Researcher: The target is a Roadblock/LAMTOR2 domain-containing protein from a Deltaproteobacteria bacterium.
Target sequence: MSKLPDRRRRRSHDVFEAIGFQLQACTEDAGLDAMVVADEDGLCLAAAGPADRCGEIAAHLPILGRQPGGFRGVLLADDGGIPADVQRFLIDGSELYVCAIGGDEDLRARQIARSIRGCARILASV
Starting nanobody, numbered straight along the chain: QVQLVESGGGLVQAGGSLRLSCAASGSLSSIDFFGWYRQAPGKQRELVAAITRSGILIYADSVKGRFTLSRDNAKNTVYLQMNSLKPEDTAVYYCNVLKGGFYWGQGTQVTVSS

In silico complex, binder last:
């Protein structure tokens, strides 16, 4: 991503903004607390939820998403735990990671699958 | 450079408890990630519990509410308190640190009999 020309870099920004809008729709439709997409280095590419928290979560997604079958568990902070699912997926040979936070297990799984399909559609349009 | 030594494994009956320890030979300050992993026979190594640089605790669903990760900075040691143990918790448990690279201990065997 960092080696794209300036025009391609601006185009990539528009693509990840579109992914962010889709994550927001997924999050709202399922009553989740957040969704985050990160690259293999843990850079937040798109998110729905509090920006500073999503950036922190993104940094750990490559570790969590590389677990066998992905990661399903609880993130515990000062004020309690919240369920989270993390999955790794591939777009054109690039590793990406998606996280869904909150809600129930079936809703997180459905919105993860929806988000992966959306990322594939949006990234294929460039 | 960080060297990690796990201890506290053993044989215990289902419903019992064990406390694993991971002692580090280098400072644990400024680590990016501290994790406990386990590997059962014929299975891939999986993350069980972790603590991030910012202090977020992470637990896999299979152990949430039963396992507790804690840290003693004075002893440069991290613990995994394992309660309500089940036969499916039987595995070799490894501690792991991410600090510029991944560092692994040699592992400690936990066996839970029914």
């Amino acid at each position: 991503m960092s080696k794209l020309p300036d025009r391609r870099r601006r185009r990539s920004h528009d693509v990840f903004e579109a992914i962010g809008f889709q994550l927001q729709a997924c999050t709202e439709d399922a009553g989740l607390d957040a969704m985050v997409v990160a690259d293999e280095d843990g850079l937040c590419l798109a998110a729905a939820g509090p920006a500073d928290r999503c950036g922190e979560i993104a940094a750990h997604l490559p570790i969590l998403g590389r677990q066998p079958g992905g990661f399903r568990g609880v993130l515990l902070a000062d004020d309690g735990g919240i369920p989270a699912d993390v999955q790794r997926f591939l777009i054109d040979g690039s590793e990406l990671y998606v996280c869904a936070i909150g809600g129930d297990e079936d809703l997180r799984a459905r919105q993860i699958a929806r988000s992966i399909r959306g990322c594939a559609r949006i990234l294929a349009s460039v | 450079q960080v060297q990690l030594v796990e201890s506290g494994g053993g044989l215990v009956q289902a419903g019992g408890s064990l406390r694993l320890s991971c002692a580090a030979s280098g400072s644990l300050s400024s680590i990016d990630f501290f994790g406990w992993y386990r590997q059962a026979p014929g299975k891939q190594r999986e993350l069980v519990a972790a603590i991030t640089r910012s202090g977020i605790l992470i637990y896999a669903d299979s152990v949430k509410g039963r396992f507790t990760l804690s840290r003693d900075n004075a002893k440069n040691t991290v613990y995994l308190q394992m309660n309500s143990l089940k036969p499916e918790d039987t595995a070799v448990y490894y501690c792991n640190v991410l600090k510029g690279g991944f560092y692994w201990g040699q592992g400690t065997q936990v066996t839970v009999s029914s």
Every structure and every binding outcome discussed here is a computer prediction, not a measurement.

Researcher: Does the triple substitution I56->K, L57->P, Y59->F in CDR2 strengthen the predicted binding of the nanobody to the target?

Modeller: No, predicted binding gets much weaker, so the starting design stays the reference. There, the binder's I56 lightly touches the target's R53, E56, L75 and L76. L57 and Y59 form backbone hydrogen bonds with the target's L76 and V74, and both side chains rest on L76. The mutant has no reliable predicted placement. Proline fits poorly into a backbone-bonded stretch, which may contribute, but the three changes aren't separated.

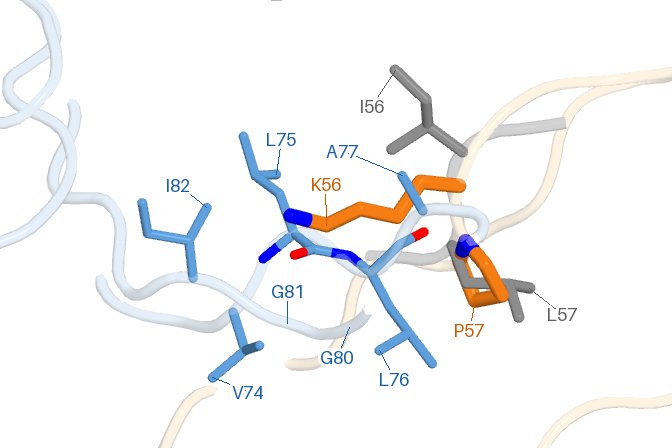
Old side chains are gray, new ones orange and target residues blue in this close-up of I56->K and L57->P, laid onto the earlier pose near the target's L75, L76 and A77. Only one of the repeated predictions is pictured each time, with dashes for its possible hydrogen bonds; the text follows the consensus of the predictions, so the two can differ.

Researcher: If L28->I, in CDR1, were adopted, would it be worth keeping for binding purposes?

Modeller: No, binding is predicted to decline sharply, and the reference is unchanged. The binder's L28 has no steady contact with the target to begin with, and the mutant's pose can't be trusted. Leucine and isoleucine are both oily and equal in size, so neither the contacts nor simple chemistry explains the drop.

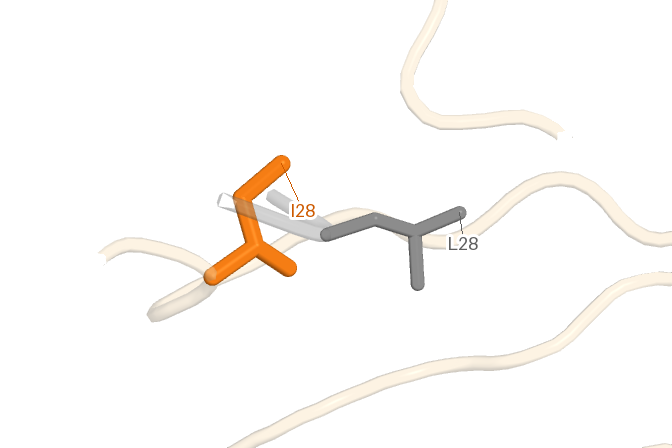
Close-up of L28->I, with no target residue near enough to be drawn.

Researcher: Does Y59->K, in CDR2, cost us anything in binding to the target?

Modeller: Yes, a large predicted loss, so the reference stands. Y59 pairs with the target's V74 through its backbone and lays its ring on L76. With lysine, no dependable pose emerges. This is a single substitution, so the loss belongs to it: probably a charged, flexible chain is a poor replacement for an aromatic ring beside oily L76.

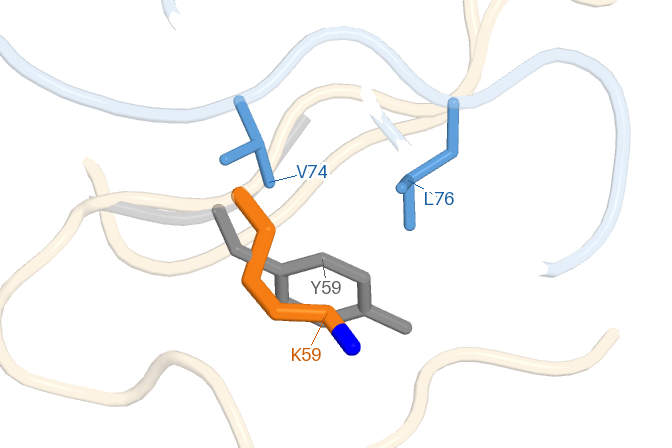
Close-up of Y59->K beside the target's V74 and L76.

Researcher: If I56->L went into the binder, would the complex with the target be more or less stable?

Modeller: More stable, by a large predicted margin, and this mutant becomes the reference. L56 still makes only light contact, now with the target's E56, L75, L76 and A77, and no longer with R53. Its neighbours do more: the binder's Y59 now rests on V74, and F102 in CDR3 reaches I63. The oily character is unchanged, so the benefit may come from leucine's different shape letting those neighbours settle.

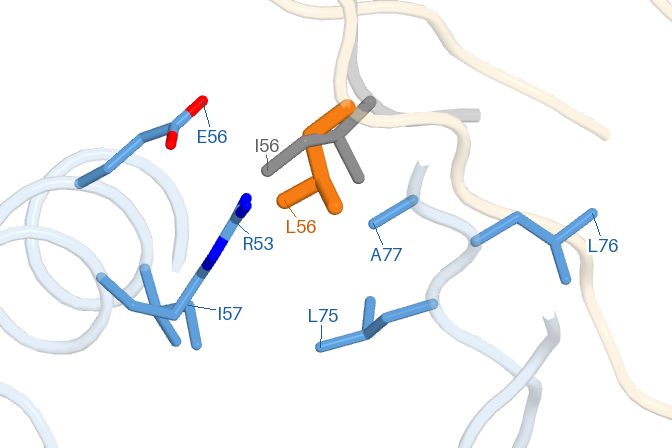
Close-up of I56->L near the target's E56, L75, L76 and A77.

Researcher: Tell me whether the T52->V variant, also in CDR2, gains or loses predicted affinity for the target.

Modeller: It loses affinity in the prediction, so the L56 design remains the reference. The contacts don't show why. T52 sits against the target's H60, and so does V52, while the binder's L56 even picks up contact with A77. Valine gives up threonine's hydroxyl, but no hydrogen bond is seen to disappear with it.

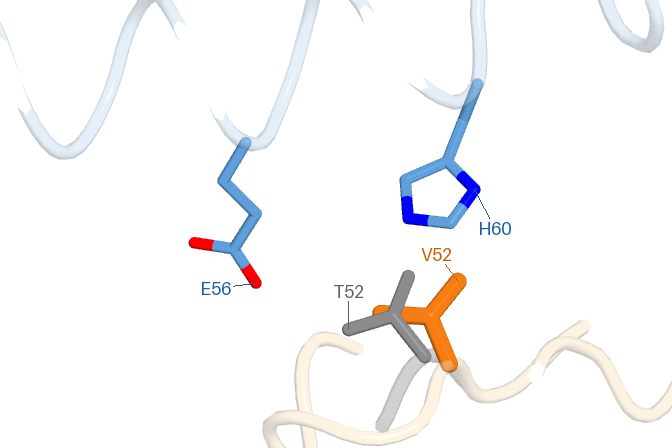
Close-up of T52->V against the target's E56 and H60.

Researcher: Does combining D32->K in CDR1, T52->I in CDR2 and F102->N in CDR3 strengthen predicted binding?

Modeller: No, binding is predicted to get weaker, and the reference holds. K32 brushes the target's H60 just as D32 does. I52 covers E56 as well as H60, and L56 gains A77. The visible loss is at 102, where asparagine drops the phenylalanine's contact with I63. That could matter, since asparagine is polar and I63 is oily, but the trio can't assign blame.

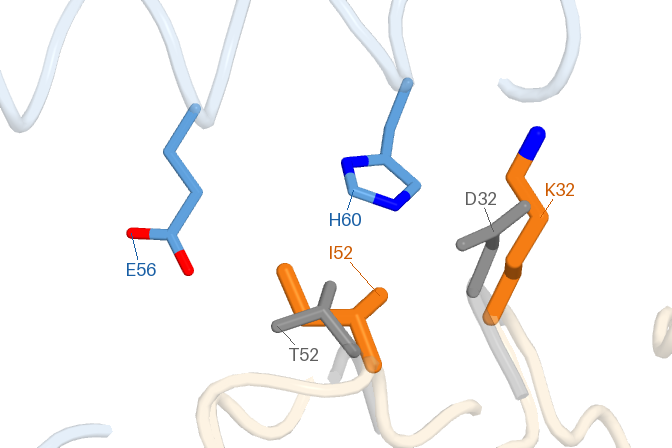
Close-up of T52->I and D32->K near the target's E56 and H60.

Researcher: If I31->A and F33->W in CDR1, with F102->D in CDR3, were adopted together, would they be worth keeping?

Modeller: Yes, predicted binding improves, and this mutant is the new reference. Position 31 has no steady contact before or after. F102 gives up I63 when it becomes aspartate, so that contact is evidently dispensable here. W33 stays on I63, as F33 was, and the binder's framework residue L47 adds contact with the target's F71. Tryptophan's larger aromatic surface may compensate for the loss at 102, though the three changes arrive together.

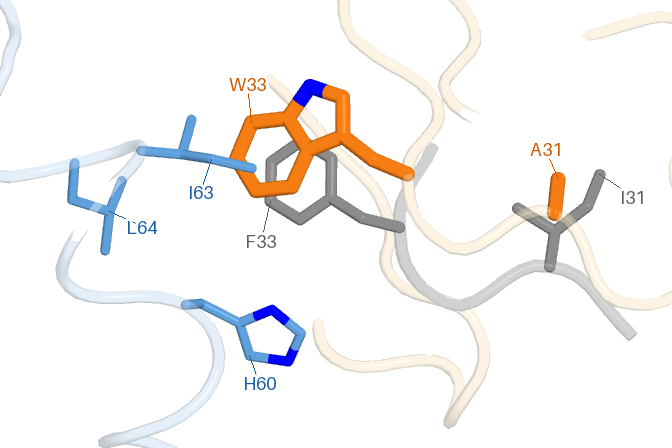
Close-up of F33->W and I31->A near the target's H60, I63 and L64.

Researcher: Do D32->E, F34->L and T52->V together cost us anything in predicted binding?

Modeller: No real cost; binding is predicted to hold about level. With no gain, the reference is kept. E32 picks up a light touch on the target's H60 where D32 has nothing steady. Position 34 makes no steady contact either way, and V52 stays on H60 as T52 does. These are mild swaps, the acid at 32 keeping its charge, which fits a flat result.

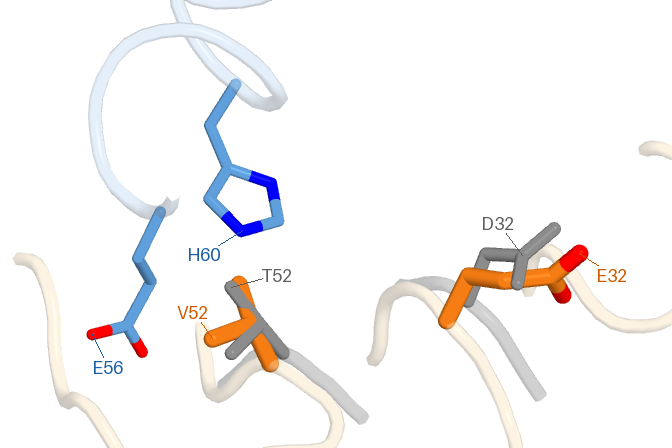
Close-up of T52->V and D32->E near the target's E56 and H60.

Researcher: If T52->V went in alone this time, would the complex be more or less stable?

Modeller: About equally stable, by prediction, so the reference doesn't change. Valine again keeps the contact with the target's H60. The same substitution looked harmful before the changes at 31, 33 and 102, so its effect seems to depend on the surrounding sequence.

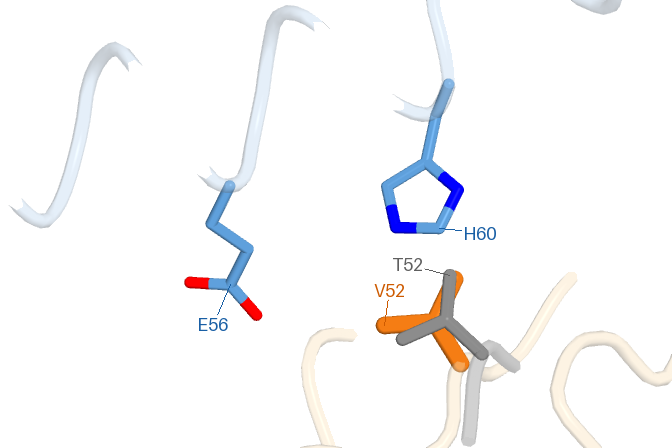
Close-up of T52->V alone, against the target's E56 and H60.

Researcher: Tell me whether the mutant with L56->F and I58->V in CDR2, plus L98->V in CDR3, gains or loses affinity.

Modeller: It loses a great deal of predicted affinity, and the reference stays. In the reference, L56 rests on the target's L76; F56 turns to E56 and I57 instead. I58 sits among L64, F71 and L75, and the shorter valine lets go of L64. V98 also loses a faint touch on I63. Reduced oily contact is a likely factor, with the shares unknown.

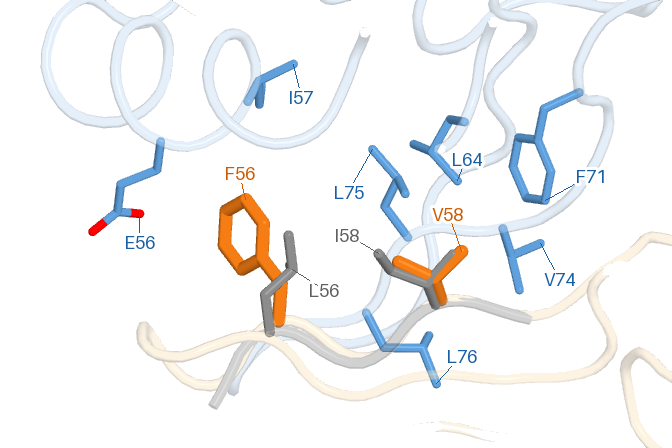
Close-up of L56->F and I58->V near the target's E56, L64, F71, L75 and L76.

Researcher: Does the set T52->L, I58->L, L98->V strengthen predicted binding?

Modeller: No, binding is predicted to be far weaker, so the reference remains. Yet L58 keeps all three partners, the target's L64, F71 and L75, and L52 adds E56 to H60. Only the faint touch between position 98 and I63 goes. That seems too little to explain so large a drop; perhaps the reshaped side chains fit less well than the contacts suggest.

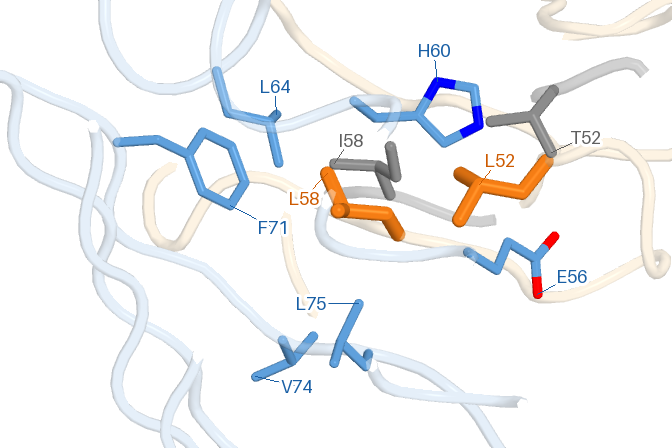
Close-up of I58->L and T52->L near the target's E56, H60, L64, F71 and L75.

Researcher: If T52->I, L56->I and Y59->E, all in CDR2, were adopted, would they be worth keeping?

Modeller: No, predicted binding declines badly, and the reference is retained. I52 gains the target's E56, and the binder's S54 adds a backbone hydrogen bond to that same residue. Against this, I56 touches its surroundings only lightly, and framework K64 loses V74. E59 keeps its backbone bond with V74, but its side chain shifts from V74 to L76. A negative charge against such oily residues is a plausible burden, though not an isolated one.

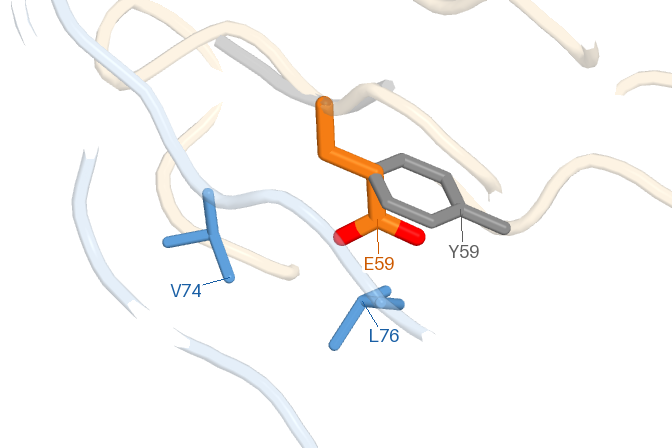
Close-up of Y59->E beside the target's V74 and L76.

Researcher: Do S54->I, L57->F and I58->P cost us anything in predicted binding?

Modeller: Yes, a large predicted loss, so the reference stands. S54 hydrogen-bonds to the target's E56; I54 merely lies against E56 and H60. F57 keeps its backbone bond with L76, and P58 still meets L64, F71 and L75, but the binder's Y59 comes off V74. An oily side chain can't replace serine's hydrogen bond to an acid, which may be part of the cause.

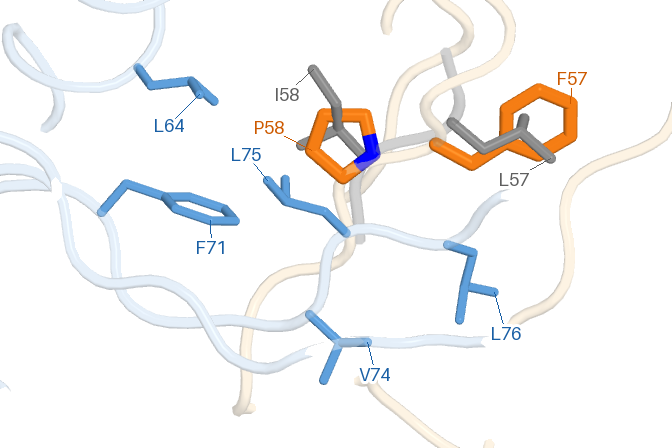
Close-up of I58->P and L57->F near the target's L64, F71, V74, L75 and L76.

Researcher: If W33->Y in CDR1 went in with L56->W and I58->K in CDR2, would the complex be more or less stable?

Modeller: Much less stable, by prediction, and the reference is unchanged. The mutant has no trustworthy pose, so only the old contacts can be read: W33 on the target's I63, L56 on L76, and I58 among L64, F71 and L75. Placing lysine's charge in that last oily patch is a likely problem, but the other two changes may also contribute.

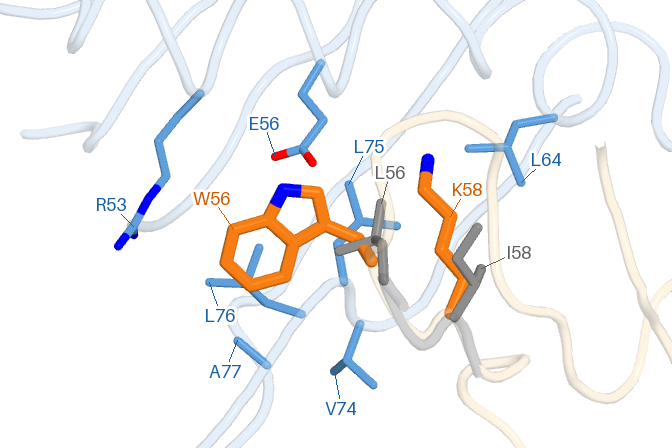
Close-up of L56->W and I58->K, laid onto the earlier pose near the target's L64, L75 and L76.

Researcher: Tell me whether the T52->V, L56->M, L98->I variant gains or loses predicted affinity.

Modeller: It gains affinity in the prediction and becomes the reference. V52 stays on the target's H60, M56 lightly touches E56, H60, L75 and L76, and I98 keeps the faint touch on I63. Nothing in these contacts clearly explains the gain. T52->V alone is neutral in this same background, so the improvement probably needs L56->M, L98->I or the combination.

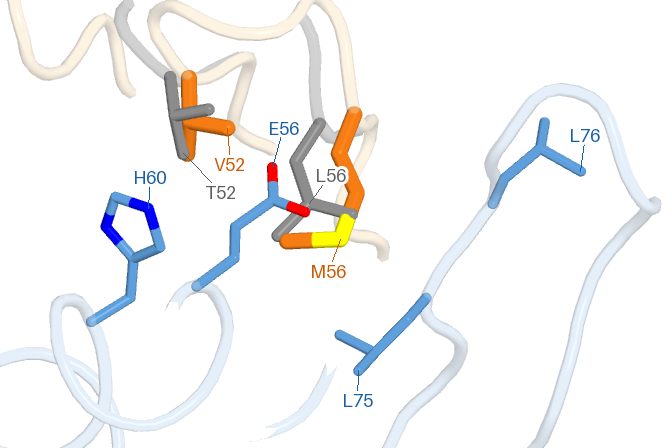
Close-up of L56->M and T52->V near the target's E56, H60, L75 and L76.

Researcher: Does the CDR2 trio V52->S, L57->N, Y59->W strengthen predicted binding?

Modeller: No, binding is predicted to be much weaker, and the reference is kept. S52 still meets the target's H60, and the backbone bonds from 57 and 59 to L76 and V74 survive. But N57 no longer rests on L76, and the binder's L47 loses F71, while M56 gains E56. A polar asparagine suits oily L76 less well than leucine, a partial explanation at best.

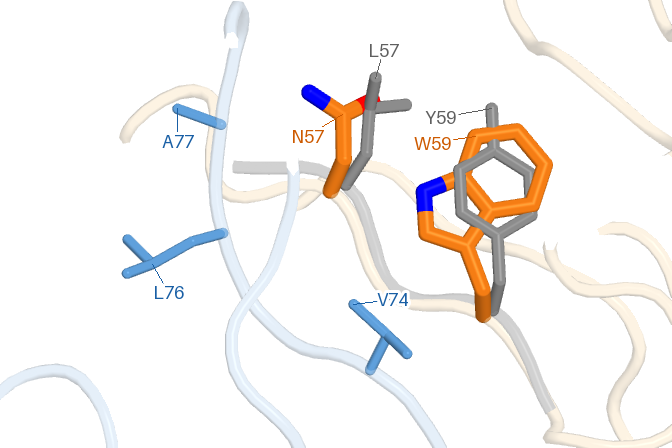
Close-up of Y59->W and L57->N near the target's V74, L76 and A77.

Researcher: If D32->S in CDR1 were adopted with V52->A and L57->I in CDR2, would they be worth keeping?

Modeller: No, predicted binding declines sharply, so the reference stays. S32 loses a light touch on the target's H60. A52 remains on H60, I57 keeps both its backbone bond and its packing on L76, and M56 gains L75. Alanine does offer H60 less bulk than valine, but the contacts don't account for a drop this large.

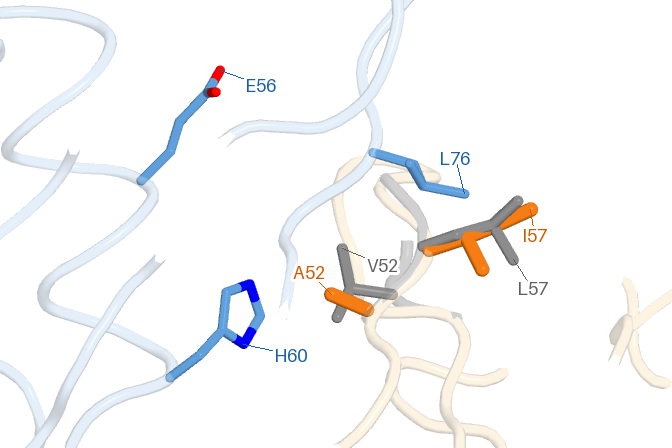
Close-up of L57->I and V52->A near the target's E56, H60 and L76.

Researcher: Which design is best overall?

Modeller: The one that brought in T52->V, L56->M and L98->I, on top of I31->A, F33->W and F102->D. It is predicted to bind far better than the start.
Final design: QVQLVESGGGLVQAGGSLRLSCAASGSLSSADWFGWYRQAPGKQRELVAAIVRSGMLIYADSVKGRFTLSRDNAKNTVYLQMNSLKPEDTAVYYCNVIKGGDYWGQGTQVTVSS

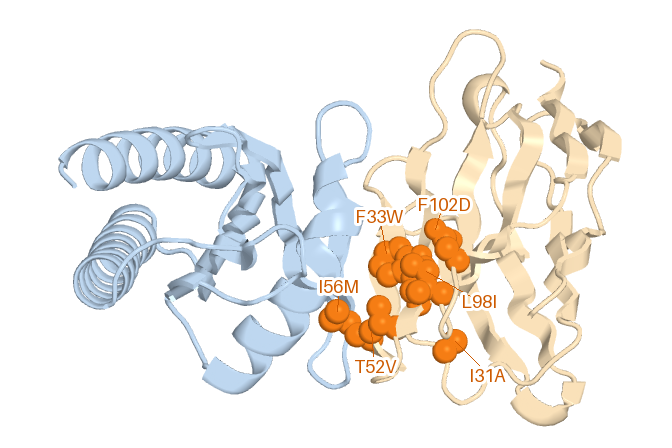
The whole final complex, with the target pale blue, the binder pale orange and the side chains that differ from the start as orange spheres.

Researcher: So what does this target want from a binder?

Modeller: The predictions favor an oily CDR2 edge held by backbone bonds. Keep Y59, which pairs with the target's V74: lysine alone is heavily penalized, and phenylalanine, glutamate and tryptophan appear only in losing groups. Keep L57 on L76 and I58 among L64, F71 and L75. Every replacement tried at either position sits in a losing group, even some that preserve the contacts.

At 56, use a flexible, medium-sized oily chain. Leucine clearly beats isoleucine, and methionine arrives with a gain, while lysine, phenylalanine and tryptophan come only with losses. At 52, valine or threonine suits H60, depending on background. Keep S54 for its hydrogen bond to the target's E56, and a broad aromatic at 33 for I63 and H60; tryptophan is favored there, though never tested alone.

Leave L28 alone, even though its contacts don't say why. F102 can be given up in the right company. The framework contacts, Q44 on P68, L47 on Q67 and F71, D61 on R72 and G73, and K64 on V74, are never varied, so they are worth preserving rather than proven. Above all, avoid charge at 58 and 59 and proline at 57 and 58, remembering that only the lysine at 59 is tested by itself.